# Reading a nanobody's interface with HU-alpha

The target is the DNA-binding protein HU-alpha from Pseudomonas, and the binder is a 118-residue nanobody. Nothing here was tested at the bench: structures and binding outcomes alike are computed.

Target sequence: MNKKQLINDIAKRAEMTRVEAGFVLNEFLDAVASALIAGERISLVGFGQFTVNHVPKRQGRNPQTGKKITIAARNKPVFKPGKKLKEAVR

Starting nanobody: QVQLVESGGGLVQAGGSLRLSCAASGSTFSDYFMGWYRQAPGKQRDFLAVISTRDDTPYADSVKGRFTISRDNAKNTAYLQMNSLKVEDTAVYYCAAYTILNPSRKYWGQGTQVTVSS

Modelled complex:
Amino acid sequence: MNKKQLINDIAKRAEMTRVEAGFVLNEFLDAVASALIAGERISLVGFGQFTVNHVPKRQGRNPQTGKKITIAARNKPVFKPGKKLKEAVR
Amino acid sequence: QVQLVESGGGLVQAGGSLRLSCAASGSTFSDYFMGWYRQAPGKQRDFLAVISTRDDTPYADSVKGRFTISRDNAKNTAYLQMNSLKVEDTAVYYCAAYTILNPSRKYWGQGTQVTVSS
């Protein structure tokens, strides 16, 4: 299922046009992205949580020279499914 | 919960303009998407425009360029500016409010009549 197909399903379920449903979906995705950029978490009761995990600084190796390099810390956006969702797909 | 009252409808000549207002009562107007819809006699209700909580605004193709949706959170009011009106714009105009997480559960106004004469 791609994004267009999901929009069509939402429009049918919510009895709205595809234009309106697409707008609502895009606003939801933008809200999630904006919250995560700001360092916030989004918890959706009965579904799951969008959050950011910190991946710490670590050591690696330059494949050209074999010399040690430092791999910078980074933030990783993740989705943590809730219990209800995990059980629904078991 | 939110209650909505539309106003500003009436009789107008083709080519004219009207501004509709949708006054909301409730504690969290800024949390709602506000939409405008219309229903002509014997037809299904049509989507016209919606404004998000961040003021992004999609329009139906039939009204793009002629209609402008806006909101004033301080007054708990949404607006529909309608320009270059046509006879085919004659309908009852409705506003609705809904949250992003529950878009199938709209709160509806009672509607305001707009009649465009040639």

Numbering runs sequentially along each chain and follows no antibody scheme.

The starting design sits on a mostly helical surface. Its Phe33 (CDR1) and Val50, Ser52, Asp56 and Pro58 (CDR2) surround target Phe23, while its Arg54 forms salt bridges with target Glu27 and Asp30. Its Tyr37 (framework) and Tyr98 (CDR3) hydrogen-bond to target Glu20, and its Ile100 and Leu101 (CDR3) cover target Phe28.

Every mutation is made in the nanobody and compared with the working design, the best one so far.

## The helical face around target Phe23

Is the design with V50W and Y98H predicted to bind more weakly or more strongly?

Much more weakly, with no reliable placement on the target. Val50 rests against target Phe23, while Tyr98 touches target Val24 and hydrogen-bonds to Glu20. Tryptophan may crowd the first site and the shorter histidine may fall short at the second, but their effects cannot be separated.

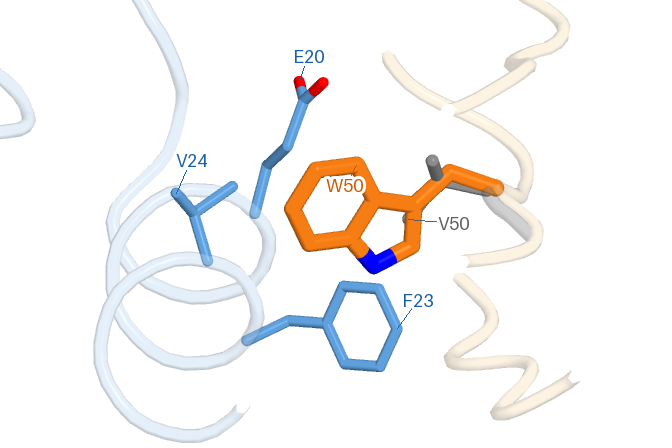
V50W laid onto the earlier design's pose near target Glu20, Phe23 and Val24, with the old side chain gray, the new one orange and target residues blue. The close-ups each come from a single predicted structure, whose polar contacts are dashed; a bond that most other predictions lack is treated as absent in the text.

Is I100L a predicted upgrade?

No, more of a sidegrade. Leucine keeps isoleucine's contacts with target Glu27 and Phe28 and adds Val24. However, binder Phe33 loses target Val24, and binder Leu101 loses target Leu44. Swapping these hydrophobic isomers seems only to redistribute the packing, and the starting design stays.

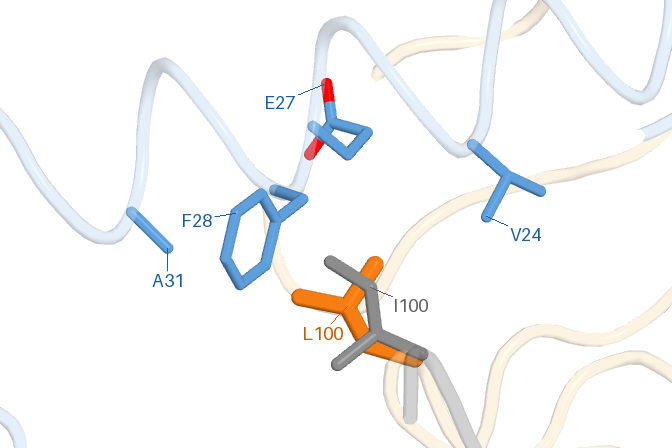
I100L beside target Val24, Glu27, Phe28 and Ala31.

Should the D56K design bind better or worse, according to the model?

Better. Asp56 in CDR2 holds a negative charge close to target Glu27. Lysine keeps the contact with target Phe23 and forms salt bridges with Glu27 and Asp30, although binder Ser52 loses its hydrogen bond to Glu27. Relief of the charge repulsion is a likely reason for the gain. D56K enters the working design.

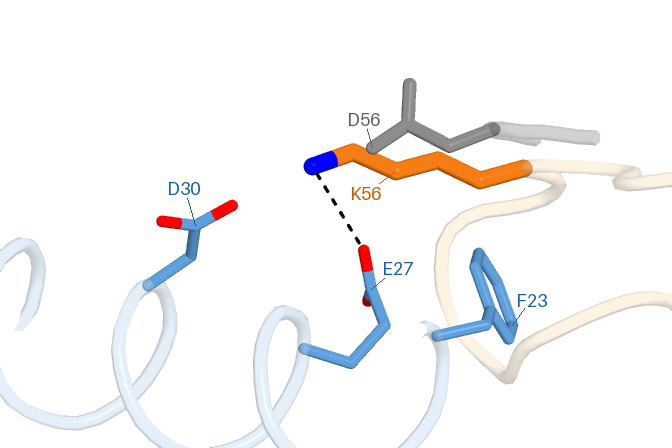
D56K beside target Phe23, Glu27 and Asp30.

What is the expected effect of I100L together with K106R?

They are expected to enhance binding, and both are carried forward. Leu100 again picks up target Val24. Lys106 in CDR3 only grazes the target, whereas arginine, with its broad hydrogen-bonding head, reaches the backbone of target Ala14 and Glu15 and forms a salt bridge with Glu20. Binder Phe33 loses target Val24, and binder Ser52 slips off target Glu27. Since I100L did little before, arginine is the likelier contributor, though it is not tried alone.

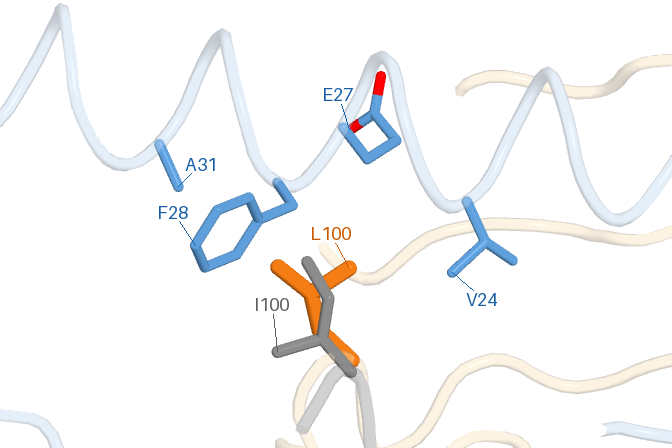
I100L in the paired design, beside target Val24, Glu27, Phe28 and Ala31.

Does the design with P58W and R106H gain or lose predicted affinity?

It loses a great deal, and the model cannot settle on a pose. Pro58 in CDR2 lies against target Phe23, where tryptophan adds considerable bulk. Histidine is shorter than Arg106 and mostly uncharged, so it probably cannot keep the salt bridge to target Glu20. Either change could be responsible.

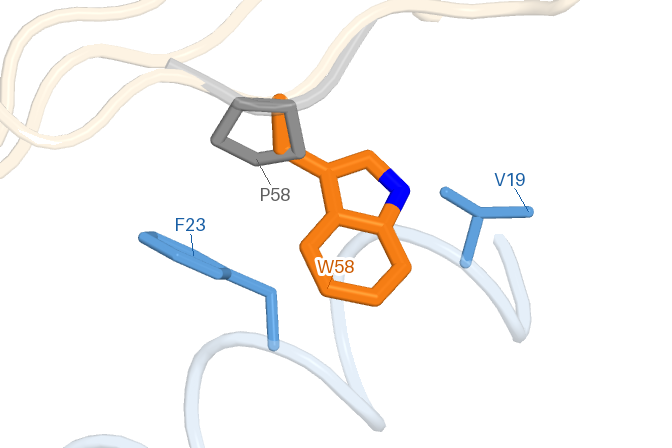
P58W laid onto the earlier design's pose near target Val19 and Phe23.

## The stretch from target Ala14 to Val24

True or false: S104A weakens predicted binding.

False; it hardly shifts. Serine and alanine at this CDR3 position both touch target Ala14, which suggests the hydroxyl is dispensable. Binder Pro103 gains target Met16, while binder Phe47 loses target Thr17. The working design is unchanged.

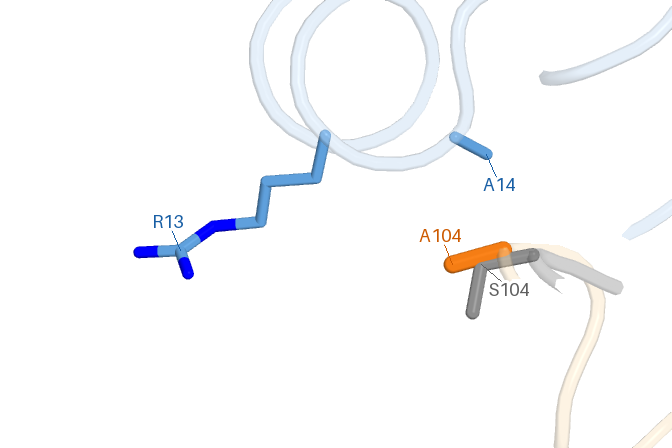
S104A beside target Arg13 and Ala14.

With V50A and P103Q, is modelled binding weaker or stronger?

Far weaker, and no dependable complex emerges. Val50 contacts target Phe23, and Pro103 in CDR3 contacts target Val24. Alanine gives up hydrophobic surface, while glutamine replaces a rigid ring with a flexible polar chain. Either could loosen the fit.

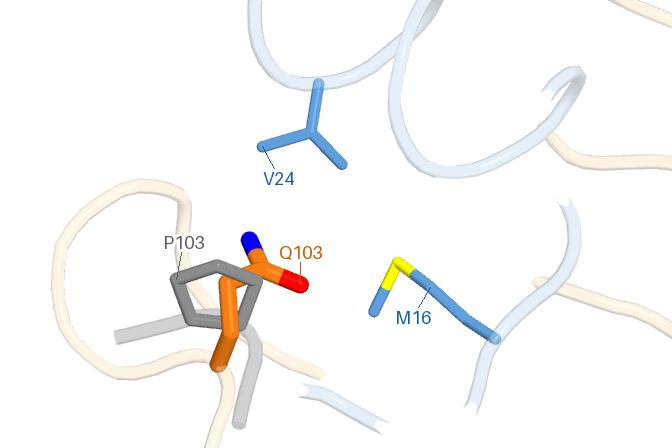
P103Q near target Met16 and Val24.

Do Y98F and S104D make a predicted upgrade?

No, a large downgrade, with the pose left uncertain. Tyr98 lies against target Met16 and Val24 and hydrogen-bonds to Glu20, using a hydroxyl that phenylalanine lacks. Aspartate brings a charge to the small contact with target Ala14. Both are plausible costs, but neither is isolated.

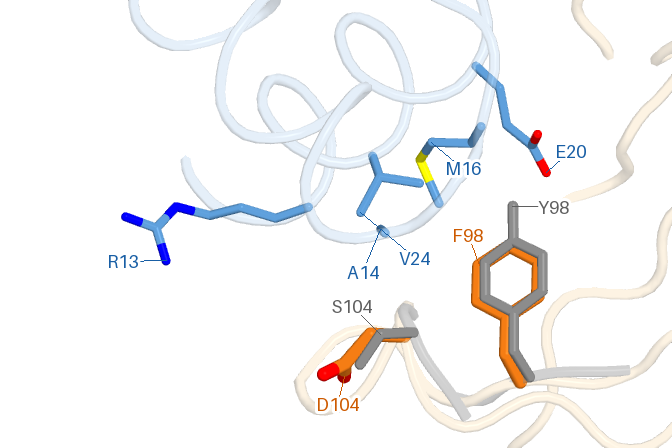
Y98F and S104D near target Arg13, Ala14, Met16, Glu20 and Val24.

Is P58W alone expected to bind better or worse than the working design?

Much worse. Tryptophan keeps proline's contact with target Phe23 and adds Val19. Binder Ser52 also gains target Glu27, and binder Pro103 gains target Met16. These extra contacts do not explain the drop; perhaps the large ring strains the fit. This mutation could by itself account for the earlier loss with R106H.

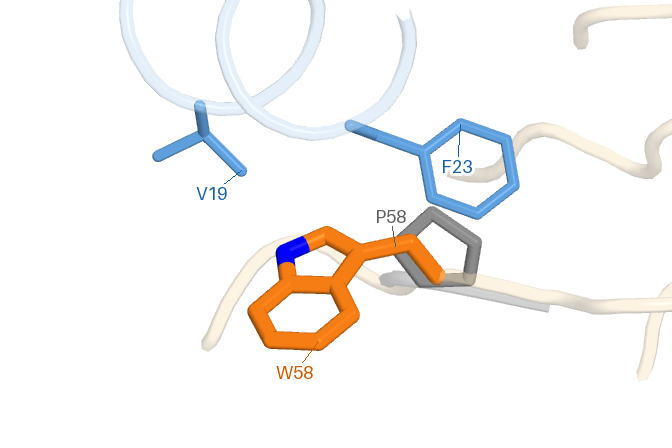
P58W beside target Val19 and Phe23.

What effect on binding is expected from F33I with R106G?

They are expected to diminish it sharply, leaving no trustworthy pose. Phe33 sets an aromatic ring against target Phe23 and Glu27, which the smaller, branched isoleucine may cover poorly. Glycine removes the Arg106 side chain that links to target Glu20 and the nearby backbone. The share of each is unknown.

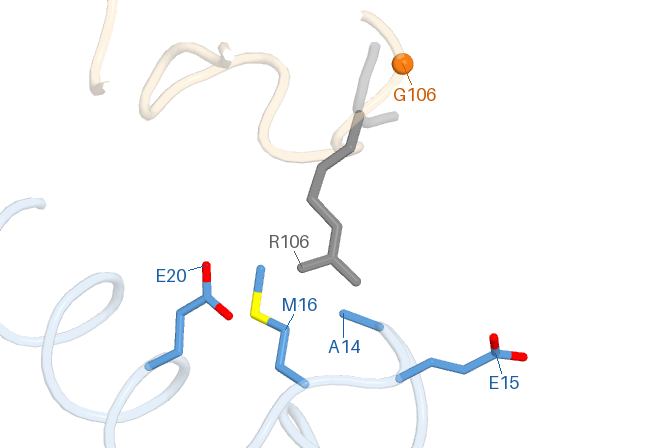
R106G near target Ala14, Glu15, Met16 and Glu20.

With P58N and S104A, does computed affinity rise or fall?

It rises, and both mutations join the working design. Asn58 still touches target Phe23, and Ala104 still touches target Ala14. Binder Phe33, Ser52 and Pro103 gain target Val24, Glu27 and Met16 respectively, while binder Phe47 loses target Thr17. S104A alone was neutral, which points to P58N or the combination. A modestly sized residue without proline's backbone constraint may let CDR2 settle better.

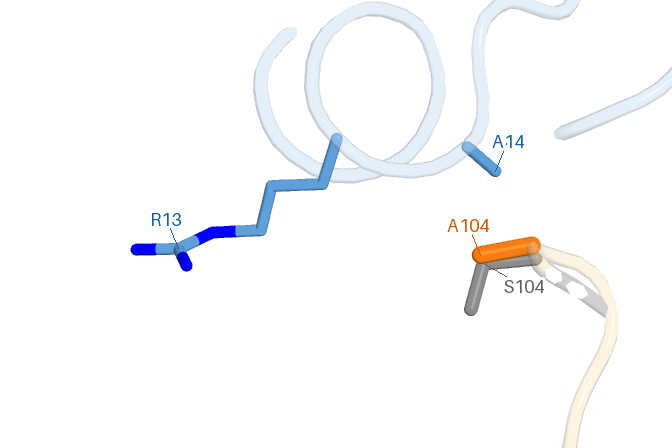
S104A in the paired design, beside target Arg13 and Ala14.

True or false: T57L with P103K is predicted to make a weaker binder.

True, much weaker, and its position on the target is unresolved. Thr57 in CDR2 only brushes target Phe23, whereas Pro103 nestles against target Met16 and Val24. A charged, flexible lysine seems ill suited to that nonpolar spot, though Leu57 could also contribute.

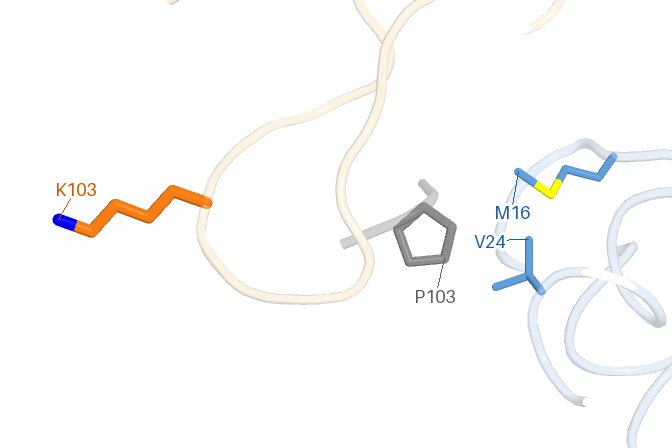
P103K laid onto the earlier design's pose near target Met16 and Val24.

## The acidic patch and the surrounding loops

Weaker or stronger in the model: the design with M34V and K56N?

Neither, so it is not kept. Position 34 in CDR1 has no steady target contact with either side chain. Asn56 still touches target Phe23 and Glu27, but trades lysine's salt bridges for a hydrogen bond to Glu27. Binder Leu100 loses target Val24. This suggests that removing the original negative charge at 56 matters more than adding a positive one.

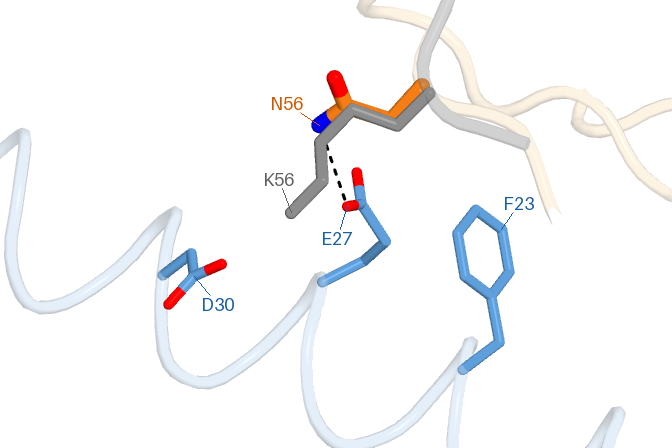
K56N beside target Phe23, Glu27 and Asp30.

Is the pairing of S52E and L101W a predicted upgrade?

No, a steep downgrade, without a convincing pose. Ser52 sits against target Phe23 and Glu27, so glutamate would add bulk and place like charges together. Leu101 touches target Phe28, where tryptophan may be too large. The result cannot be pinned on either alone.

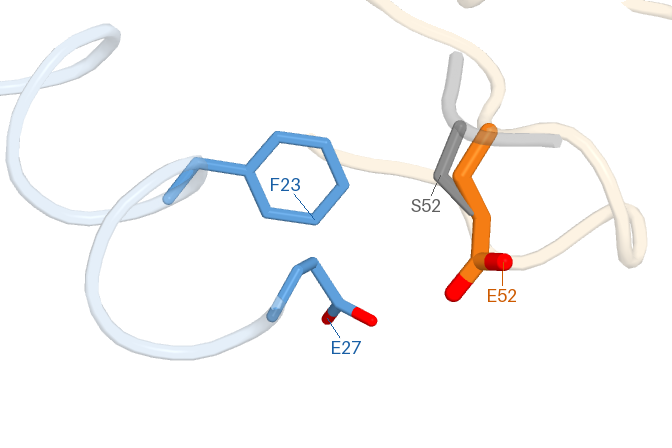
S52E near target Phe23 and Glu27.

Would a design carrying T28I and K56R be expected to bind better or worse?

About the same, and the working design stands. Binder position 28 in CDR1 makes no lasting contact before or after. Arg56 reproduces lysine's contact with target Phe23 and its salt bridges to Glu27 and Asp30, so the two basic side chains appear interchangeable here.

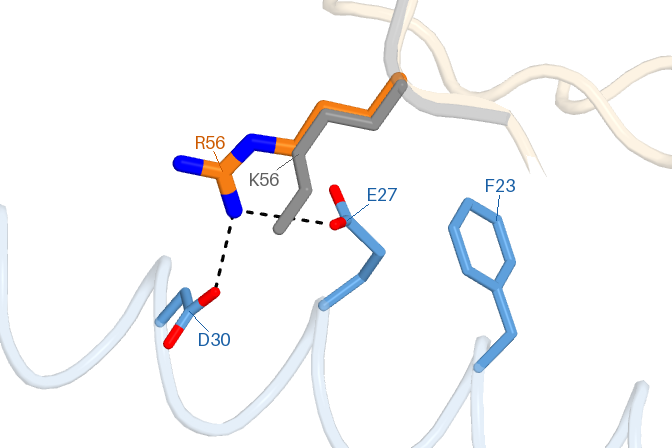
K56R beside target Phe23, Glu27 and Asp30.

What is R105N expected to do to binding?

It is expected to have essentially no effect and is not adopted. Although position 105 lies in CDR3 between residues that touch the target, neither arginine nor asparagine makes steady contact there. That probably explains why the charge can go.

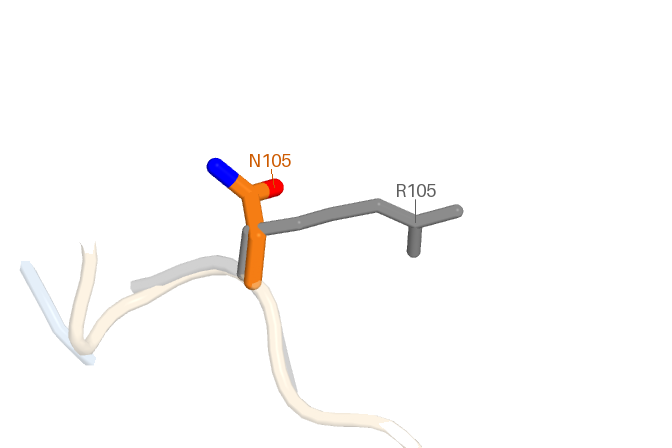
R105N, with no target residue close enough to be drawn.

Does predicted affinity go up or down with S52I and P103Y?

Far down, and the model finds no secure way to seat the binder. Isoleucine enlarges the small Ser52 beside target Phe23 and Glu27. Tyrosine replaces the compact Pro103 against target Met16 and Val24. Crowding is plausible at both sites. Every design that replaces Ser52 or Pro103 fares badly, but each also carries a second mutation.

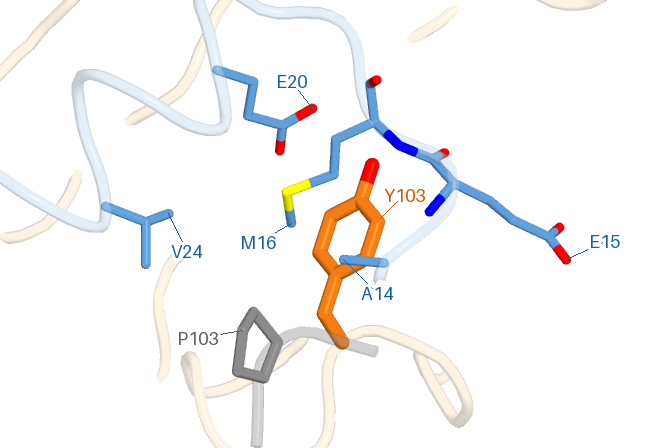
P103Y near target Ala14, Glu15, Met16, Glu20 and Val24.

True or false: M34V alone lowers predicted affinity.

False; it stays about level, and the mutation is left out. Neither methionine nor valine steadily touches the target. Binder Leu100 again loses target Val24, so that contact appears to matter little. The result also supports reading the earlier K56N as roughly neutral.

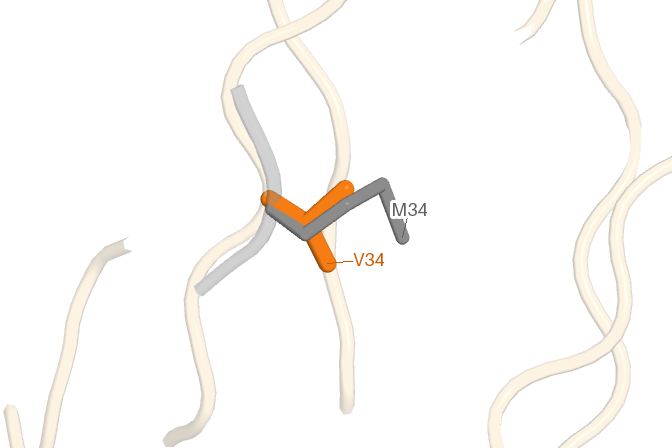
M34V, with no target residue close enough to be drawn.

## The interface as a whole

The best design overall carries D56K, P58N, I100L, S104A and K106R. It is predicted to bind far better than the starting design, with moderate confidence in the modelled interface.

Final nanobody: QVQLVESGGGLVQAGGSLRLSCAASGSTFSDYFMGWYRQAPGKQRDFLAVISTRDKTNYADSVKGRFTISRDNAKNTAYLQMNSLKVEDTAVYYCAAYTLLNPARRYWGQGTQVTVSS

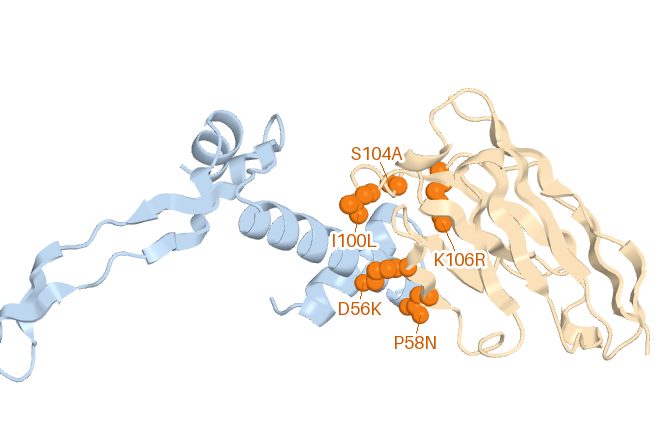
The whole final complex, with the target pale blue, the binder pale orange and the side chains that differ from the start shown as orange spheres.

The predictions favor close, uncrowded cover for the target's nonpolar surface. Binder Phe33, Val50, a small Ser52 and Asn58 surround target Phe23. Binder Leu100 and Leu101 cover target Phe28, with isoleucine about as good at 100. Binder Tyr98 and Pro103 meet target Met16 and Val24, and a small alanine or serine at 104 suits target Ala14.

They also favor hydrogen-bond donors and positive charges facing the target's acids: binder Tyr37, Tyr98 and Arg106 at Glu20, and binder Arg54 and Lys56 at the Glu27 and Asp30 patch. Arginine or asparagine appears to serve equally well at 56, while the changes tried at binder positions 28, 34 and 105 make little difference.

The clearest things to avoid are aspartate at 56 and tryptophan at 58. Replacing binder Phe33, Val50, Ser52, Tyr98, Leu101, Pro103 or Arg106 also looks risky in the predictions, as do leucine at 57 and aspartate at 104, although that evidence comes only from paired mutations.